Client: A tyrosine on one of the target's strands meets several binder side chains at once. The target is a DNA-binding protein from Polynucleobacter, and the binder is an 83-residue minibinder.

Target: MSQEKQEHRLPSPISNPENTVFLEAAQNNQLVLKHCNACKEVHYYPRTICPHCGSDDTTWVNSDGVGEIYSYTVMRRGVEVPFAMAYVRLTEGISLLTHLTNCDFDSIRVGQKVKVIFQETQDGQKTHLFEPL

Starting binder: GFPPEDALNALFVKMHQINFGSARELFEFVKEFLRKHGLRRVERELKRLYRRLRKAGKSFEDVHAGFFMLLIEFHEEYIRANQ

Structure prediction before any mutation:
């Protein structure tokens, strides 16, 4: 007897000139963050101009993709398949909004350790998700 | 229109999907979304939060996370109200 498992369809990221490298890295299962060489701070939403100090001297750095859940919500109503979204605070000191996967939604807790994984969206572009560490 | 919790579900997805260029762009998008869906109480609290965070010099990431936290509080409230 076969079991058919429904999956939540991940929204495809919207591309722009500032996140092209981030999206290309995701295709290679890599999380990259923008680093400003002038002020030495990392930021998540990739920018051509550092949002902290205004320098254009920025580079991409690899992230370990390890963090903890800062906040989350589970969406059960108005959707075909329940799914969870979370803000994850990375060990690099910044936070990002993501989907949680490979977890029991009733067991999700703030402070829970998570690590990045990558899955394809509908248009074939991979996106980051997080799963329990 | 939408039940309030369904509108907020859609908003969470859009906040993840869109790479906003600034805290101001994020604020204007979320505010307009809330207004369009008749979520007046949530919109008022969003405006108060934005003013507070901007006055405190908070980064884009802090504003984005703060909005997510505020919206979760209302999302949970609307879920309880509809049980």
């Amino acid at each position: 007897m076969s079991q058919e498992k429904q999956e939540h369809r991940l929204p495809s990221p919207i591309s722009n000139p500032e996140n092209t490298v981030f999206l290309e890295a995701a295709q290679n299962n890599q999380l990259v963050l923008k680093h400003c060489n002038a002020c030495k701070e990392v930021h998540y939403y990739p920018r051509t101009i550092c949002p902290h100090c205004g320098s254009d001297d920025t580079t991409w750095v690899n992230s370990d993709g390890v963090g903890e859940i800062y906040s989350y919500t589970v969406m059960r109503r108005g959707v075909e398949v329940p799914f969870a979204m979370a803000y994850v605070r990375l060990t690099e000191g910044i936070s990002l909004l993501t989907h949680l996967t490979n977890c029991d939604f009733d067991s999700i807790r703030v402070g829970q350790k998570v690590k990045v994984i990558f899955q394809e969206t509908q248009d074939g572009q991979k996106t980051h998700l997080f799963e329990p560490l | 229109g939408f039940p309030p919790e369904d509108a907020l579900n859609a908003l969470f997805v859009k906040m993840h999907q869109i790479n906003f260029g600034s805290a101001r762009e994020l604020f204007e998008f979320v505010k307009e979304f809330l207004r369009k869906h008749g979520l007046r109480r949530v919109e008022r609290e969003l405006k108060r939060l934005y003013r507070r965070l901007r006055k405190a010099g908070k980064s884009f990431e802090d504003v984005h996370a703060g909005f997510f936290m505020l919206l979760i509080e209302f999302h949970e409230e609307y879920i309880r109200a509809n049980q």

What surrounds that tyrosine?

Consultant: It is Tyr87, and with the target's Thr73 and Leu97 it faces binder helix 4. Helix 1 reaches the target's Pro11, Met75, Arg77 and His99. All structures and shifts in binding here are a computational model's assessment of predicted interfaces, not measurements.

Client: The first trial edits the binder with Gln17Phe + Asn19Pro. Gln17, in helix 1, touches target Pro11 and Ile14 and hydrogen-bonds to Ser12's backbone. Loop residue Asn19 bonds to target Arg47.

Consultant: The pair ranks higher and becomes the parent sequence, the running best. Phe17 lies against target Leu10, Pro11, Pro13, His99 and Thr127, and Pro19 against Ile14, Asn16 and Tyr45. Nonpolar packing probably suits these loops, though neither edit can be credited alone.

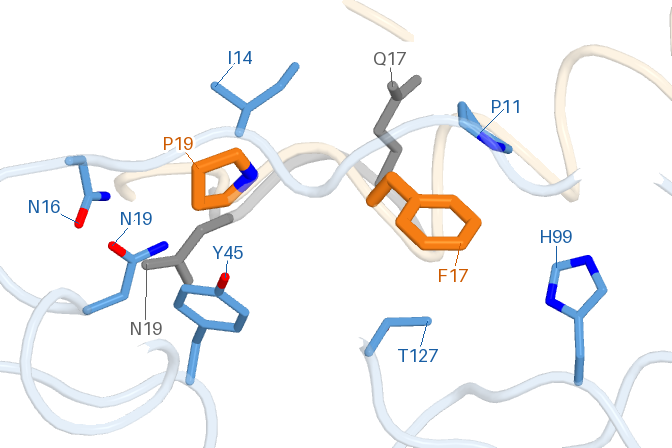
Gln17Phe + Asn19Pro near target Pro11, Ile14, Tyr45 and His99, with old side chains gray, new ones orange and target residues blue. Throughout, dashed lines are the polar contacts of just the one model drawn; only those that persist from model to model count as bonds in the text.

Client: What about Met15Val? This helix 1 methionine only grazes target Leu97.

Consultant: By the model, the variant is far less likely to bind, and it has no reliable pose. So faint a contact doesn't explain that. Perhaps methionine supports the binder's fold, while valine, branching close to the backbone, suits a helix poorly.

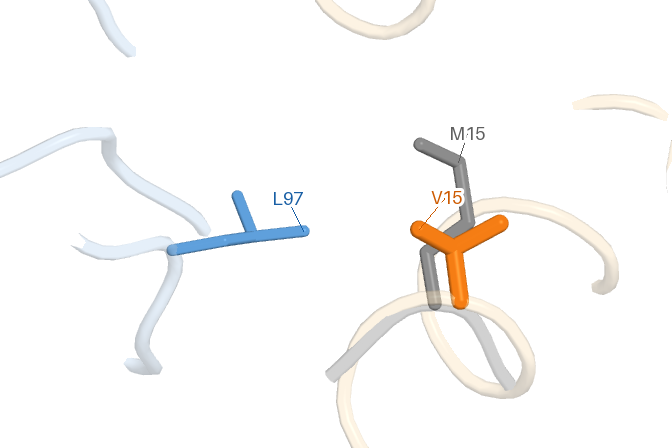
Met15Val beside target Leu97.

Client: And Asn82Asp, where helix 4 rests against target Arg77?

Consultant: It is predicted to be harmless but no gain, so it isn't kept. Aspartate adds a salt bridge with Arg77, which may be worth little if water surrounds it.

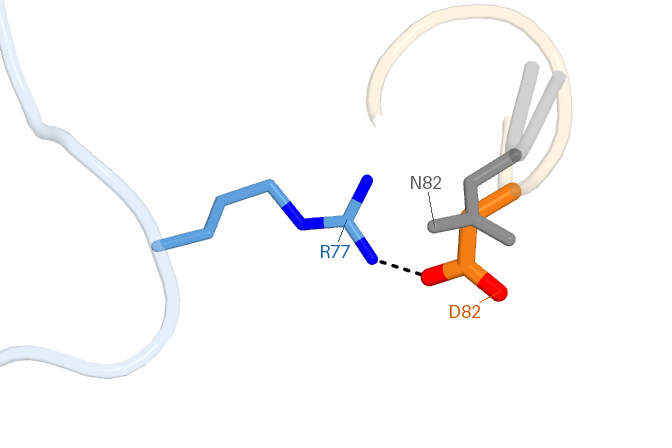
Asn82Asp beside target Arg77.

Client: His64Phe changes a helix 4 residue that touches target Tyr87 and Leu97 and hydrogen-bonds to the tyrosine.

Consultant: That ranks lower. Phenylalanine touches both residues but cannot form the hydrogen bond, suggesting that Tyr87's hydroxyl needs a polar partner here.

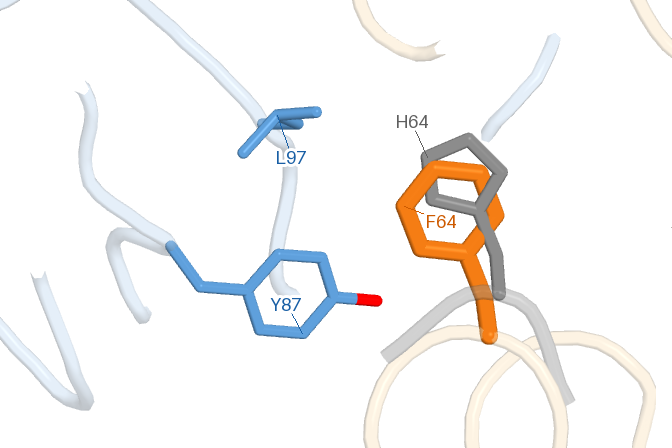
His64Phe with target Tyr87 and Leu97.

Client: Next door, Ala65 also contacts target Tyr87. How does Ala65Ile fare?

Consultant: It ranks about level, and the parent sequence stays. Isoleucine reaches target Tyr70 too, but a backbone hydrogen bond to Tyr87 disappears, so the changes may cancel.

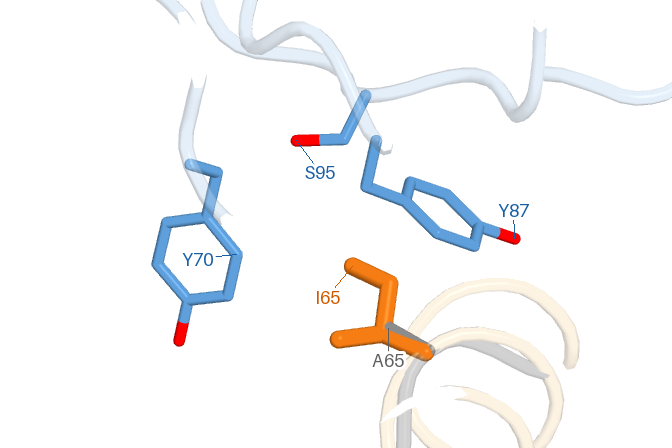
Ala65Ile with target Tyr70, Tyr87 and Ser95.

Client: Met15Ile + His64Gly revisits the methionine near target Leu97 and the histidine bonded to Tyr87.

Consultant: Together they are predicted to be very harmful, leaving the binder's placement uncertain. Glycine removes the ring and tends to loosen helices, while isoleucine branches as valine does. Either could be responsible.

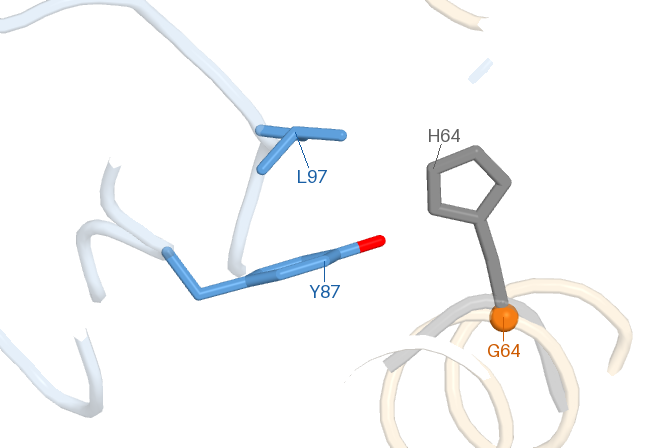
His64Gly, laid onto the parent sequence's pose, with target Tyr87 and Leu97.

Client: What of His16Lys + Pro19Arg? His16 sits against target Met85, Leu97 and Thr98 and bonds to His99 and His128. Pro19 covers target Ile14, Asn16 and Tyr45.

Consultant: Binding is less likely, by the model. Lys16 keeps similar contacts, whereas Arg19 trades proline's packing for a salt bridge with target Glu18. That trade is a plausible cause, but the trial doesn't isolate it.

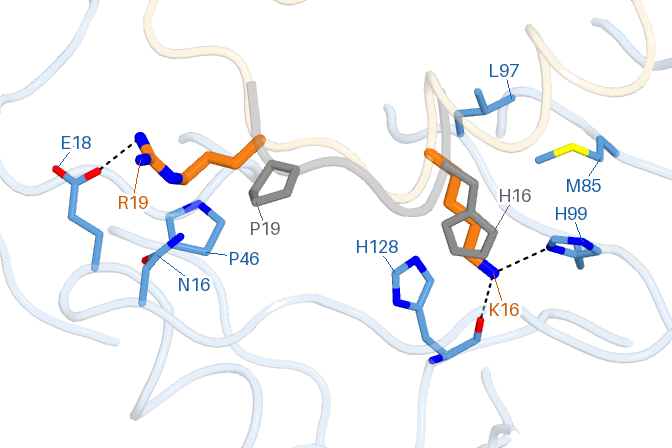
His16Lys + Pro19Arg with target Asn16, Glu18, Leu97, His99 and His128.

Client: Then Phe17Leu + Phe68Tyr. Phe17 lies along the target's Pro11 loop, and Phe68, in helix 4, spans target Ser71, Thr73, Met85, Ala86, Tyr87 and Leu97.

Consultant: The ranking hardly moves, and neither edit is kept. Tyr68 retains only Tyr87 and Leu97, while Leu17 still touches Pro11 and gains a backbone hydrogen bond with target Ile14. Binder Phe20 also picks up target Tyr45, so gains may offset losses.

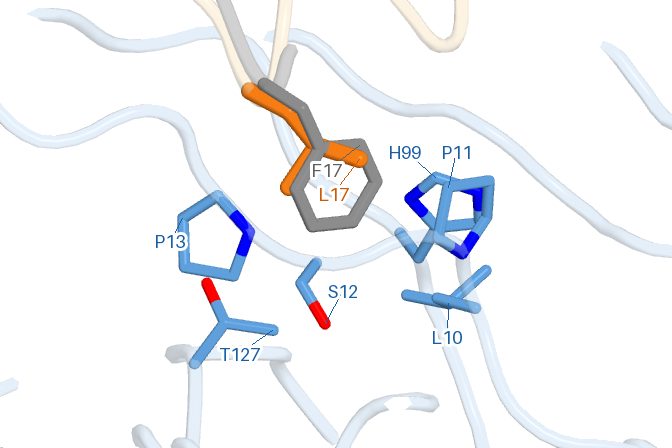
Phe17Leu with target Leu10, Pro11, Pro13, His99 and Thr127.

Client: Glu5Lys + Val13Asp alters helix 1, where Glu5 forms a salt bridge with target Arg77 and Val13 touches target Pro11 and Phe83.

Consultant: This ranks far lower, with no dependable pose. Lysine may repel Arg77, and aspartate would put a charge against nonpolar rings. Their shares of the loss are unknown.

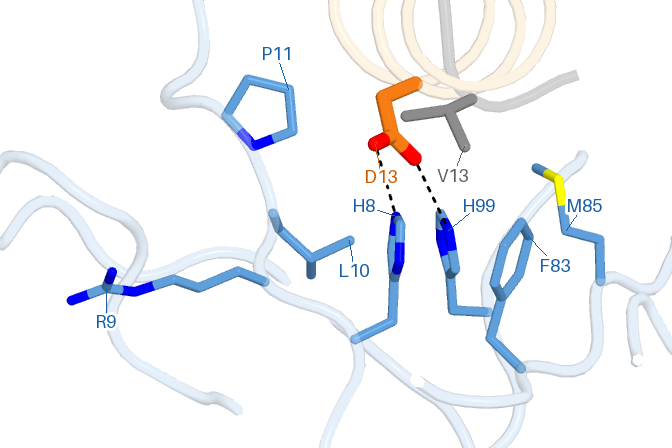
Val13Asp with target Pro11, Phe83, Met85 and His99.

Client: How about Phe12Met, at a helix 1 ring lying on target Met75 and Met85?

Consultant: The edit is predicted to be helpful and enters the parent sequence. Met12 keeps Met75 and exchanges Met85 for target Thr73. The contacts offer no clear explanation, though a flexible chain may fit these strands more easily.

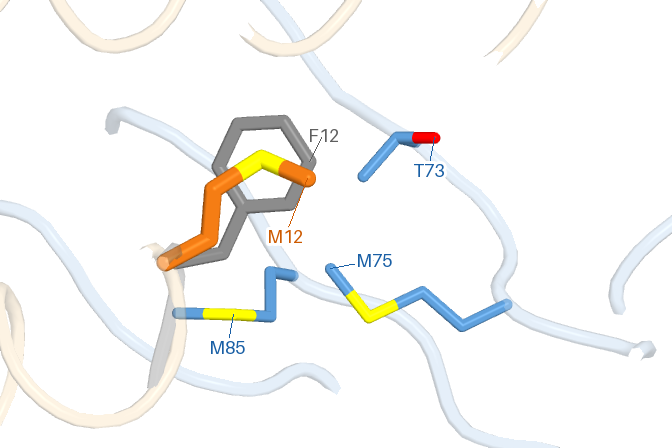
Phe12Met with target Thr73, Met75 and Met85.

Client: Now Asp6Leu + Ala65Arg. Asp6, in helix 1, just brushes target Arg77 and Gly78, and Ala65 rests on Tyr87.

Consultant: The model makes this more likely to bind, so both carry forward. Leu6 settles on Gly78, and Arg65 lies against target Tyr70 and Tyr87. Arginine's flat, charged end often suits aromatic rings, which might distinguish it from isoleucine, but either edit could supply the gain.

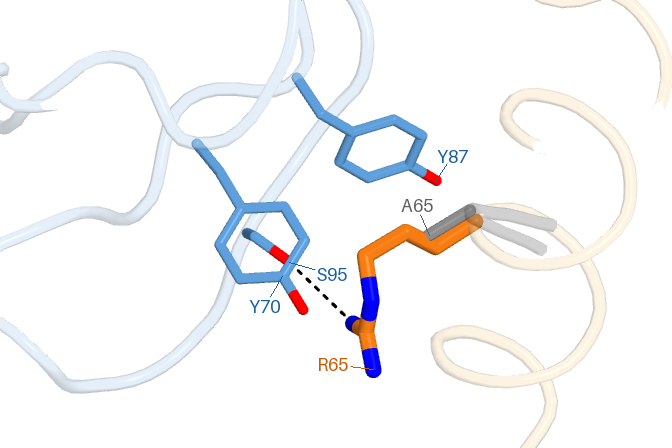
Ala65Arg with target Tyr70, Tyr87 and Ser95.

Client: His75, in helix 4, scarcely reaches target Thr73 and Met75. What does His75Lys do?

Consultant: It ranks higher and is kept. Lysine hydrogen-bonds to Thr73 and the backbone of target Val74. Its length probably brings a donor to oxygens that histidine reaches poorly.

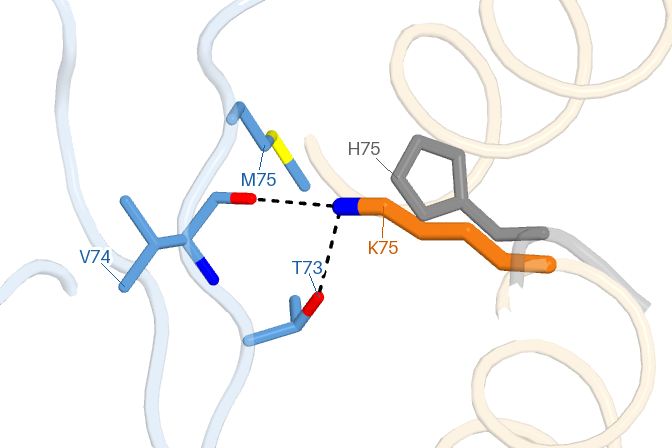
His75Lys with target Thr73, Val74 and Met75.

Client: Phe68Glu replaces the ring spread across the target's strands at Met85, Tyr87 and Leu97.

Consultant: It is predicted to be severely harmful, and no trustworthy pose emerges. A carboxylate there would likely have to shed water while covering little of this largely nonpolar patch.

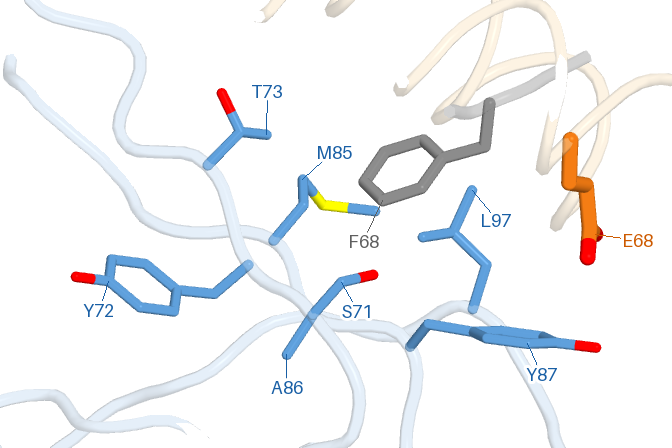
Phe68Glu with target Thr73, Met85, Tyr87 and Leu97.

Client: And His16Arg alone? The histidine now touches target Met85, Leu97 and Thr98 and bonds to His99.

Consultant: Arginine ranks higher and joins the parent sequence. It preserves those interactions and adds hydrogen bonds to target Thr127 and to His128, including its backbone. Its branched tip can serve more partners than histidine or lysine, which probably explains the gain.

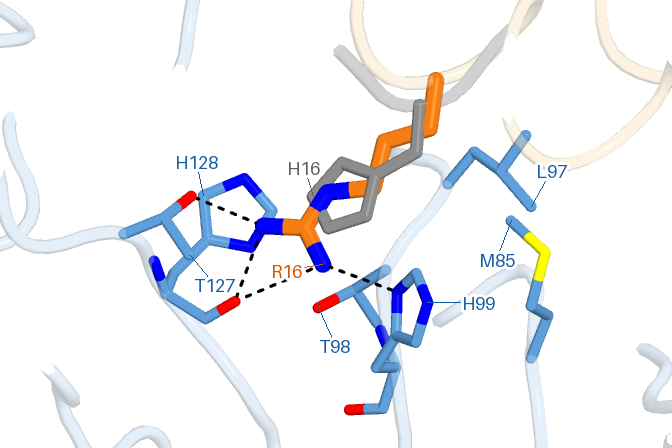
His16Arg with target Met85, Leu97, His99, Thr127 and His128.

Client: Pro19Glu + Lys75Leu changes the proline on target Ile14, Asn16 and Tyr45, and the lysine bonded to target Thr73 and Val74.

Consultant: The combination is predicted to be harmful. Glu19 bonds to the target's Asn16 and Asn19 but leaves Ile14, and Leu75 only skims Thr73. Losing lysine's bonds, proline's rigidity or both may account for it.

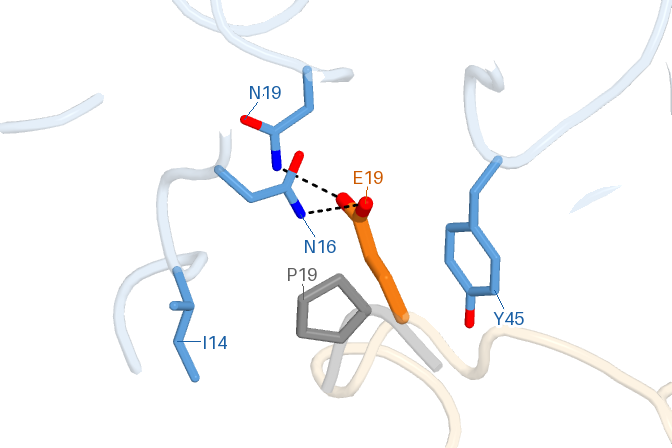
Pro19Glu with target Ile14, Asn16, Asn19 and Tyr45.

Client: What about Phe17Asp + Pro19Ser? Phe17 currently touches target Pro11 and His99, and Pro19 the same loop residues as before.

Consultant: This design is much less likely to bind, by the model. Asp17 hardly meets Pro11, while Ser19 keeps target Tyr45 and bonds to Arg47. Binder Arg16 also loses its bonds to target Thr127 and His128, so the nonpolar pair may help hold it in place.

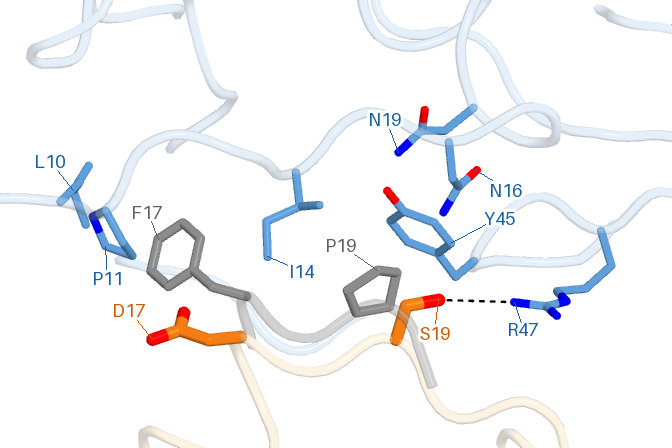
Phe17Asp + Pro19Ser with target Pro11, Ile14, Tyr45 and Arg47.

Client: Leu6 now leans on target Arg77. How does Leu6Gln compare?

Consultant: It is predicted to be harmless, ranking about the same, and leucine stays. Glutamine touches target Gly78 instead, suggesting that this position needn't be nonpolar.

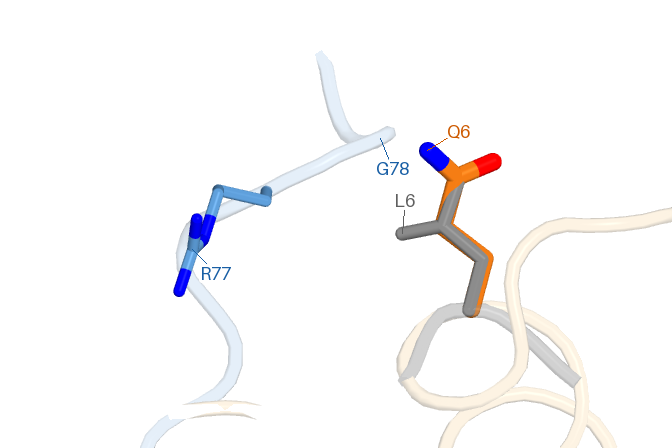
Leu6Gln with target Arg77 and Gly78.

Client: Which design is best overall?

Consultant: The one carrying Asp6Leu + Phe12Met + His16Arg + Gln17Phe + Asn19Pro + Ala65Arg + His75Lys. It ranks far higher than the start, and its interface is predicted with confidence.

Final binder: GFPPELALNALMVKMRFIPFGSARELFEFVKEFLRKHGLRRVERELKRLYRRLRKAGKSFEDVHRGFFMLLIEFKEEYIRANQ

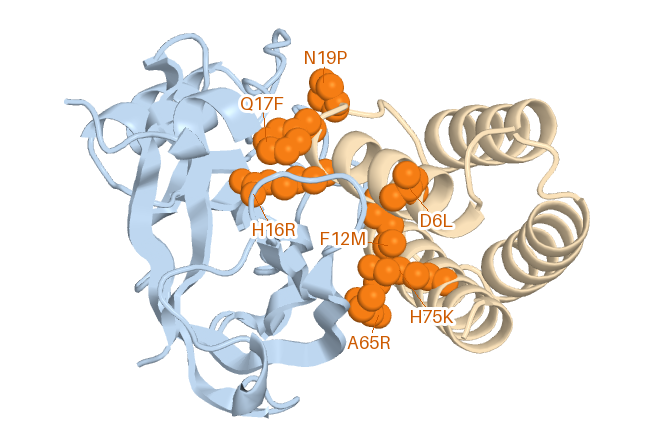
The final complex, with the target pale blue, the binder pale orange and side chains that differ from the start as orange spheres.

Client: So what does this target want from a binder?

Consultant: The predictions favor nonpolar cover with well-placed hydrogen bonds around it. On helix 4, that means an aromatic ring at 68 over target Met85, Tyr87 and Leu97, a histidine at 64 bonding to Tyr87, and a lysine at 75 reaching Thr73 and Val74. On helix 1, they favor a flexible methionine at 12 and an arginine at 16 bonding to target His99, Thr127 and His128.

Evidence from paired edits is less certain. It supports nonpolar side chains at binder positions 13 and 17 against target Pro11, proline at 19, arginine at 65 beside the target's tyrosines, and an acid at 5 facing target Arg77. Binder positions 6 and 82 look more tolerant.

The predictions argue against acids on the nonpolar patches, clearly at binder position 68 and probably at 13 and 17, and against removing the hydrogen bonds at 64 and probably 75. They also favor keeping binder Met15 over valine, a reminder that a residue with almost no target contact can still matter greatly.